The antibody Fv described here covered a largely helical, acid-rich surface of a bacterial gamma-glutamylcyclotransferase AIG2-like domain-containing protein, along with an adjoining loop. All structures and binding outcomes were computed, not measured.

Target: MNIVECLFSYGTLQNTSVQLETFGRKLEGHADQLLGHKLEMVEICDVDVVALSGETHHPIAVVSKDKNDFVSGVIFEITPEELAQSDEYEVNEYKRVMGEFKSGQKAWVYVQA

Starting Fv: VH: QVQLQESGPGLVKPSETLSLTCTVSGFKVLDWVWHWVRQAPGKGLEWLGVILGDGIAYYNTPFTSRLTISVDTSKNQFSLKLSSVTAADTAVYYCAREYLRALDHWGQGTLVTVSS VL: EIVLTQSPDFQSVTPKEKVTITCRASQSVRKYLHWYQQKPDQSPKLLIKHITTLESGIPSRFSGSGSGTDFTLTINSLEAEDAATYYCQQQYRYPSTFGQGTKLEIK

Predicted starting complex, target first:
Amino acid sequence: MNIVECLFSYGTLQNTSVQLETFGRKLEGHADQLLGHKLEMVEICDVDVVALSGETHHPIAVVSKDKNDFVSGVIFEITPEELAQSDEYEVNEYKRVMGEFKSGQKAWVYVQA
Amino acid sequence: QVQLQESGPGLVKPSETLSLTCTVSGFKVLDWVWHWVRQAPGKGLEWLGVILGDGIAYYNTPFTSRLTISVDTSKNQFSLKLSSVTAADTAVYYCAREYLRALDHWGQGTLVTVSS
Amino acid sequence: EIVLTQSPDFQSVTPKEKVTITCRASQSVRKYLHWYQQKPDQSPKLLIKHITTLESGIPSRFSGSGSGTDFTLTINSLEAEDAATYYCQQQYRYPSTFGQGTKLEIK
């Protein structure tokens, strides 16, 4: 496997069953904190995302006016194909950006589009 | 390298339980997603079910009352049990690994004949 | 249940010719449509995942196209070793389903 990407999840991709259904494998990850962001709950309108996750609302990371705010989650080490699959799972209400973390690591994160 | 190998009795009597095991090497059963697929002689592929490495299973509709798929992490295996078999259950049975929702690795298959 | 219907069921083909096999789904399967090759007395082998993505080691003469409900497997210059049965499969929704298969033979 060509594991060259890092993806931070603060949502349902942390769930082992979601990982298995989405990627076909359990992911390896390490806890970290996304700097300068906070969570808000938003309604997800894509019926396929609702059907897969079982949720009508999902947390979304937004840039916070308080620089001391952070979002806790897990950074997963994944392949470029898995990153593309994750884009399919997370859908249109998110955009994927490079985030900065408390550990000093950089990883992809889904934030409000 | 991943290898999948089906094993079990090649002959099963009608009304009894068909029991097969897939032995996995190269990958931890717990970390992946596993399928059973069968093929009656001269016929097409029929999906039987899937088990996630964490133990959650889904079965094809005609088999929900007769089929059980399970995982044994200590032996790195997953298994199929099909109860109350008839001649219609005669087939080659394949185990397969899922990755990115496609079946990218298959065992070589094992023929099970249901006969008196 | 999502039904996959392949066409044709059988085709006798000449080497070097272009071969087209179709798969029609009874409802949308999004991108979760895959193609498998099964040679006589062998296990199925994944050729193409997600409509268009060739698996590692699969010759470039194989290609996939389509969207939603209508899908095509193309072999652009048939070789003798391509004599096999080809199956489409959807894994958008459980139960996962296969097409009935398309058998290719060499003339």

Antibody residues carry the prefix H: (heavy) or L: (light), and target residues carry none. Numbering is sequential along each chain and follows no antibody scheme.

At the start, H:D31, H:V33 and H:L100 made backbone-to-backbone hydrogen bonds with K26, G24 and F23, respectively. CDR-H2 lay over S17, L20 and E21, CDR-H3 reached E82 and its neighbours, and the light chain formed salt bridges with D48, E81 and E88. Each round was compared with the parent sequence, meaning the best design up to that point.

## Round 1: H:E98→D

There was reason to expect that H:E98→D would strengthen binding. The CDR-H3 glutamate had only grazed L20, E21 and G24, and aspartate grazed G24 alone. A shorter side chain may have kept its negative charge further from E21, though no new bond explained the gain. The mutation was carried forward.

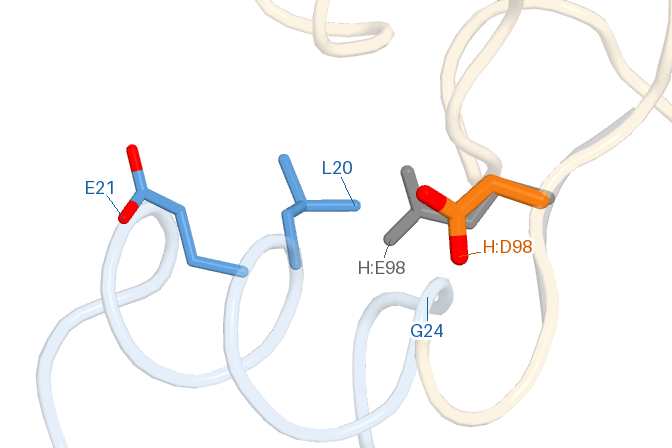
H:E98→D, with the old side chain in gray, the new one in orange and target residues L20, E21 and G24 in blue. Each close-up shows one of several predicted models, with close polar atoms joined by dashes; the text counts only contacts that most of the models share.

## Round 2: H:L52→S

For the H:L52→S variant, predicted affinity declined. This CDR-H2 leucine had rested against S17, L20 and E21, whereas serine reached only L20, and the H:Y58 hydrogen bond to E21 disappeared. A small polar group probably covered too little of the helix, so leucine stayed.

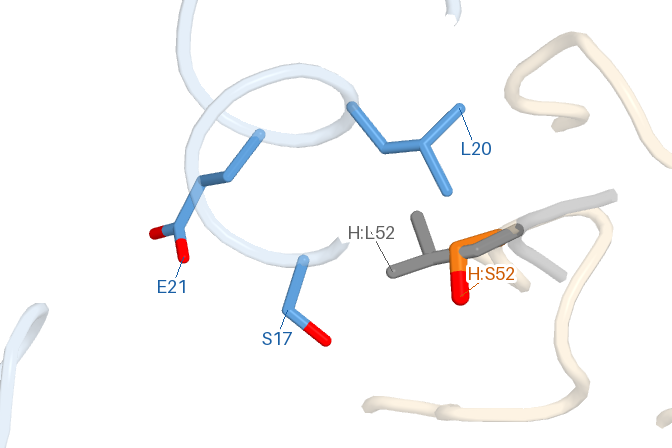
H:L52→S beside target residues S17, L20 and E21.

## Round 3: H:D31→W

H:D31→W was predicted to weaken affinity greatly and was dropped. Tryptophan preserved this CDR-H1 position's backbone hydrogen bond with K26 and lay against K26 and E28. Elsewhere, L:R30 gained a salt bridge with D46, and L:Y32 a hydrogen bond to Q85. These added contacts did not explain the loss, although removing a negative charge near R25 and K26 may have mattered.

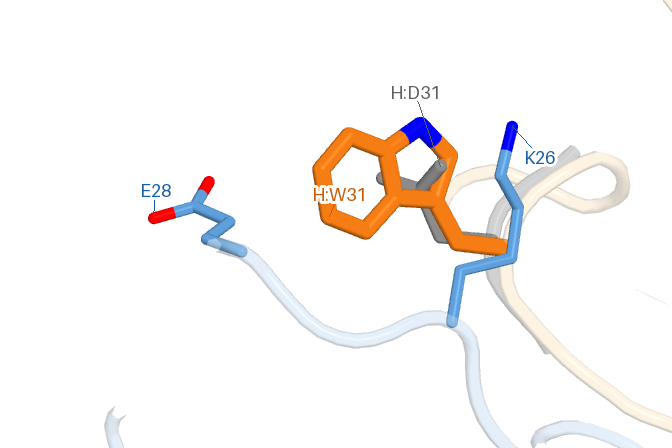
H:D31→W with target residues K26 and E28.

## Round 4: H:D54→Y

The binder was modified through H:D54→Y, and its modelled affinity fell. In CDR-H2, aspartate had hydrogen-bonded to S17 and leaned on L20, but tyrosine found no lasting contact, perhaps because its ring fitted poorly there. H:Y58 also lost its bond to E21, while L:Y32 gained one to Q85. The parent sequence was kept.

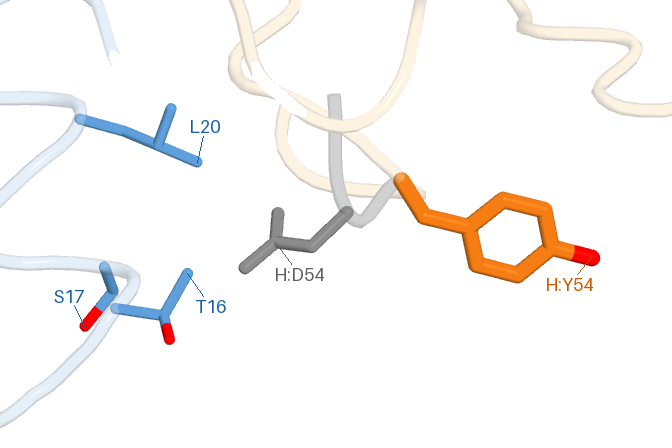
H:D54→Y near target residues T16, S17 and L20.

## Round 5: H:D31→F

Against the target, the H:D31→F form was predicted to perform far worse than the parent sequence. Aspartate had bonded to K26 through its backbone, but the variant could not be placed reliably, leaving its contacts unknown. With both aromatic replacements rejected, this position appeared to prefer a small or acidic residue.

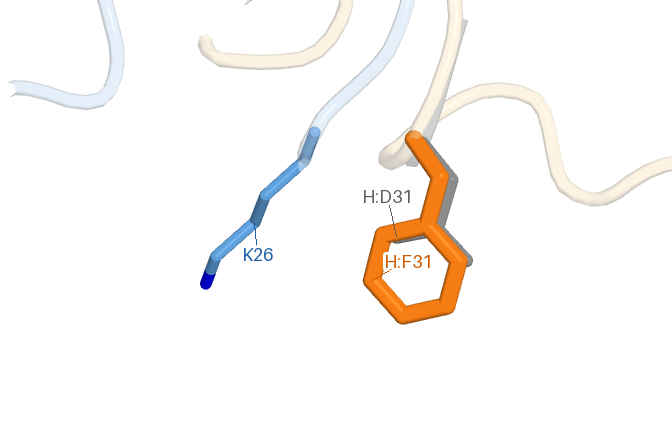
H:D31→F next to target residue K26.

## Round 6: H:G53→L

H:G53→L was expected to make binding much weaker. Glycine had only brushed L20, and the leucine variant gave no trustworthy binding geometry. Glycine takes little room and allows backbone angles that other residues resist, either of which CDR-H2 may have needed. It was retained.

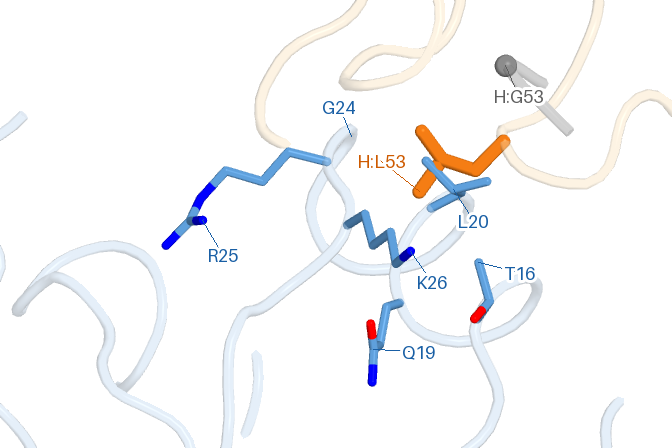
H:G53→L laid onto the parent sequence's pose, with target residues T16, Q19, L20, G24, R25 and K26.

## Round 7: H:Y99→Q + L:Y32→N

For the H:Y99→Q + L:Y32→N variant, computed affinity dropped sharply. H:Y99 in CDR-H3 had nestled against M1, F23, R25 and E82 and hydrogen-bonded to E82, while L:Y32 in CDR-L1 had rested on E88. No dependable complex emerged for the variant. Losing two rings probably removed useful packing, but this round could not apportion the blame. Neither mutation was kept.

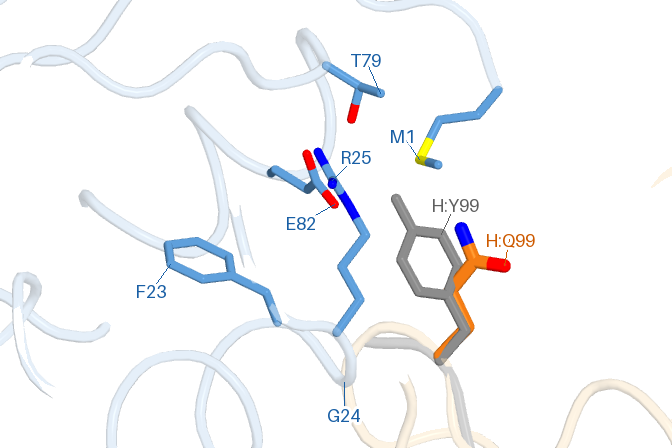
H:Y99→Q among target residues M1, F23, G24, R25, T79 and E82.

## Round 8: H:Y99→A

H:Y99→A severely weakened predicted affinity and was discarded. Alanine lacks both the ring that had met M1, F23 and R25 and a hydroxyl to offer E82, and the antibody's placement was again uncertain. This single mutation showed that losing H:Y99 could cause a large computed loss even with L:Y32 intact.

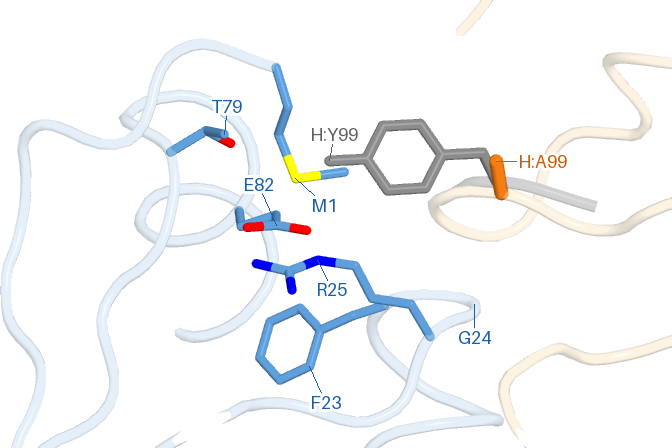
H:Y99→A among target residues M1, F23, G24, R25, T79 and E82.

## Round 9: H:L52→W

With H:L52→W, the binder's modelled affinity fell steeply. Of leucine's contacts with S17, L20 and E21, tryptophan kept only L20. H:D54 also lost its hold on S17 and L20, and H:Y58 its bond to E21, suggesting that the bulky ring displaced its neighbours. Leucine remained, apparently a better size than either serine or tryptophan.

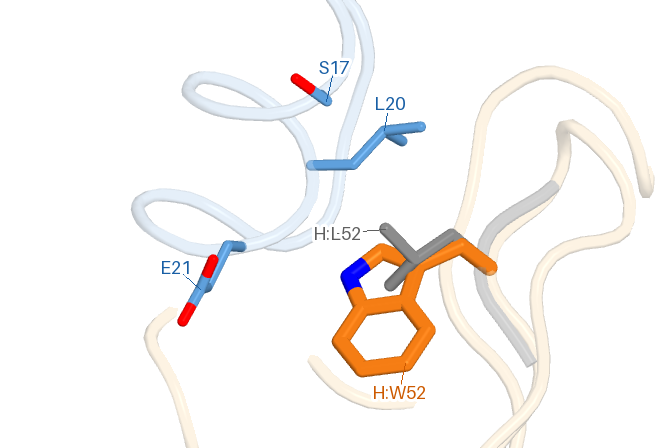
H:L52→W beside target residues S17, L20 and E21.

## Round 10: H:R101→M + L:Y32→N

The H:R101→M + L:Y32→N form performed far worse than the parent sequence in the predictions and was set aside. In CDR-H3, arginine had hydrogen-bonded to the E21 backbone, whereas methionine, with no side-chain donor, merely skimmed E21, T22 and Q85. L:N32 gave up the tyrosine's packing on E88 for a faint contact with Q85.

The backbone bond between H:V33 and G24 vanished too, and L:K31 traded its Q85 hydrogen bond for a salt bridge with E88. The interface seemed to have shifted, but neither mutation was tested alone.

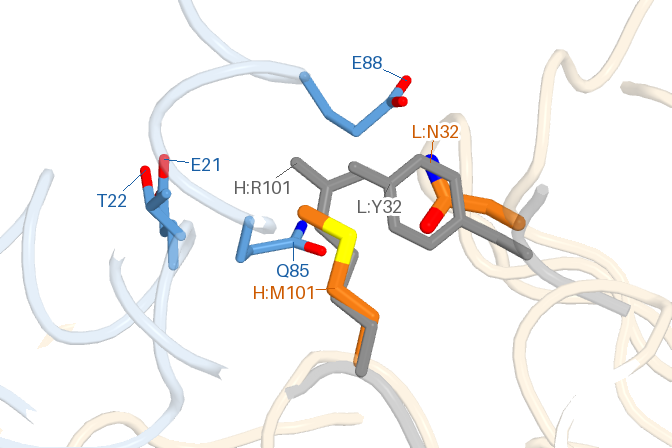
H:R101→M + L:Y32→N with target residues E21, T22, Q85 and E88.

## Round 11: L:Y94→R

There was reason to expect that L:Y94→R would make binding stronger. The CDR-L3 tyrosine had made no consistent contact, whereas arginine formed a salt bridge with E21. Its length and positive charge probably let an idle position engage an acid that the heavy chain already contacted. The mutation joined H:E98→D in the parent sequence.

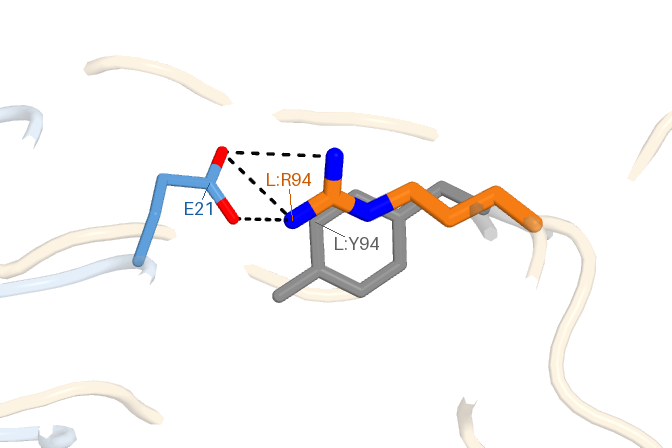
L:Y94→R with target residue E21.

## Round 12: L:K49→R

For the L:K49→R variant, predicted affinity held about steady. The framework lysine had formed a salt bridge with E81, but arginine, despite its matching charge, made no stable contact. A new hydrogen bond from L:Y32 to Q85 may have compensated, or the bridge may have contributed little. Lysine was kept.

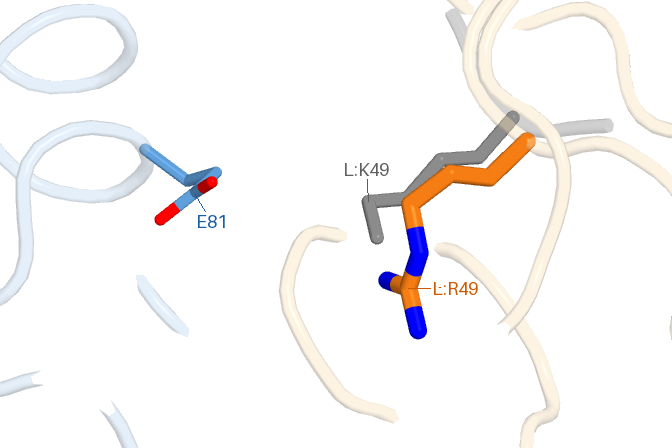
L:K49→R with target residue E81.

## Round 13: L:H50→N

L:H50→N left computed affinity essentially as it was. The CDR-L2 histidine had lightly touched Q85, and asparagine had no regular partner. L:Y32 gained a hydrogen bond to Q85 while H:R101 lost its bond to the E21 backbone, changes that may have offset each other. The mutation was not adopted.

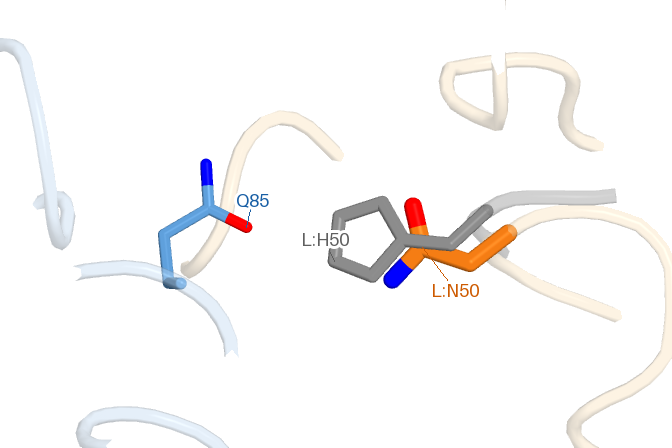
L:H50→N with target residue Q85.

## Round 14: L:T53→V

The binder was altered through L:T53→V, and its modelled affinity hardly moved. Both threonine and the similarly shaped valine made only glancing contact with E81, suggesting that this CDR-L2 hydroxyl added little. The parent sequence stayed unchanged.

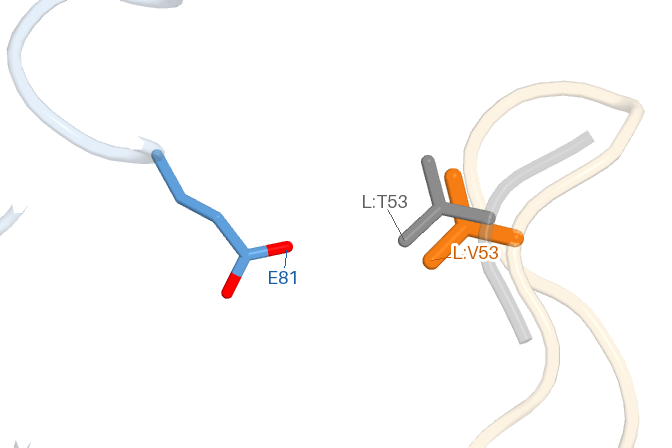
L:T53→V with target residue E81.

## Round 15: H:L52→S + H:L100→Y

Against the target, the H:L52→S + H:L100→Y form was predicted to fare far worse than the parent sequence. H:L52 had covered L20 and E21, while H:L100 had sat among F23, E81, E82 and Q85, bonded to the F23 backbone. The variant could not be positioned with confidence and was rejected. Serine had already been unfavorable in an earlier parent sequence, and tyrosine may have added crowding, but its separate effect was unknown.

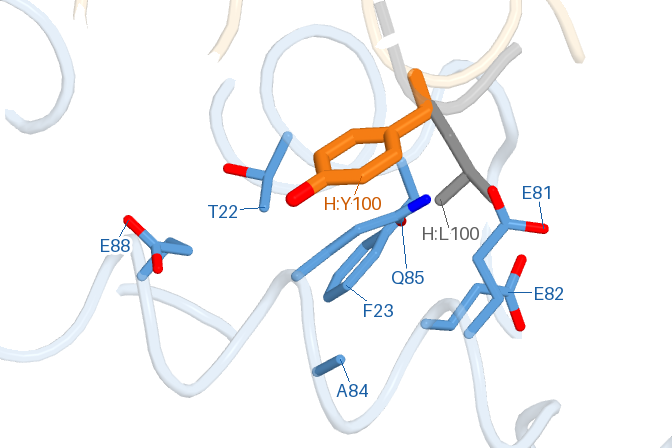
H:L100→Y among target residues T22, F23, E81, E82, A84, Q85 and E88.

## Round 16: H:D54→I + H:I56→K

H:D54→I + H:I56→K was expected to strengthen binding. In CDR-H2, H:I54 gave up aspartate's hydrogen bond to S17 but lay against both S17 and L20. H:I56 had only just reached S17, and its lysine replacement made no persistent contact. Compact hydrophobic packing may have worked where tyrosine had not, and a more positive loop may have suited the acidic target. Both mutations were carried forward, with neither credited alone.

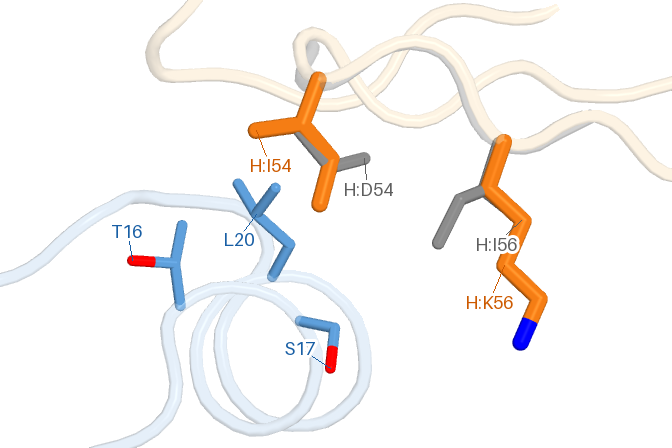
H:D54→I + H:I56→K near target residues T16, S17 and L20.

## The resulting design

The best design combined H:E98→D + L:Y94→R + H:D54→I + H:I56→K. It was predicted to bind far better than the starting Fv, and its interface was modelled with confidence.

Final Fv: VH: QVQLQESGPGLVKPSETLSLTCTVSGFKVLDWVWHWVRQAPGKGLEWLGVILGIGKAYYNTPFTSRLTISVDTSKNQFSLKLSSVTAADTAVYYCARDYLRALDHWGQGTLVTVSS VL: EIVLTQSPDFQSVTPKEKVTITCRASQSVRKYLHWYQQKPDQSPKLLIKHITTLESGIPSRFSGSGSGTDFTLTINSLEAEDAATYYCQQQYRRPSTFGQGTKLEIK

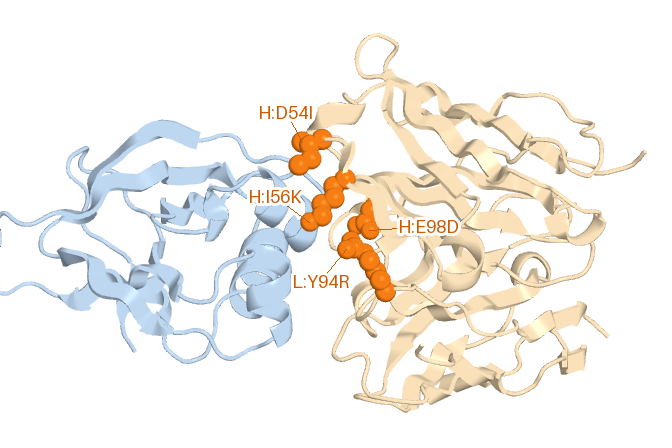
The final complex, with the target in pale blue, the binder in pale orange and the side chains that differ from the start as orange spheres.

## What the target wanted

The predictions favored a heavy chain that held F23, G24 and K26 through backbone bonds, with aromatic H:Y99 against M1, R25 and E82. Over L20, they favored medium-sized aliphatic side chains, H:L52 and H:I54, flanking H:G53. Aspartate was preferred at H:31 and H:98. The case for H:I54, H:K56, H:L100 and H:R101 was less direct, resting on paired mutations.

In the light chain, the favored design set basic side chains against target acids: L:R94 with E21, L:R30 with E88 and L:R93 with D48, though only the first of these was tested. The substitutions tried at L:49, L:50 and L:53 made little predicted difference.

The predictions argued against aromatic rings at H:31 and H:54, a much smaller or larger residue at H:52, bulk at H:53 and removal of the ring at H:99.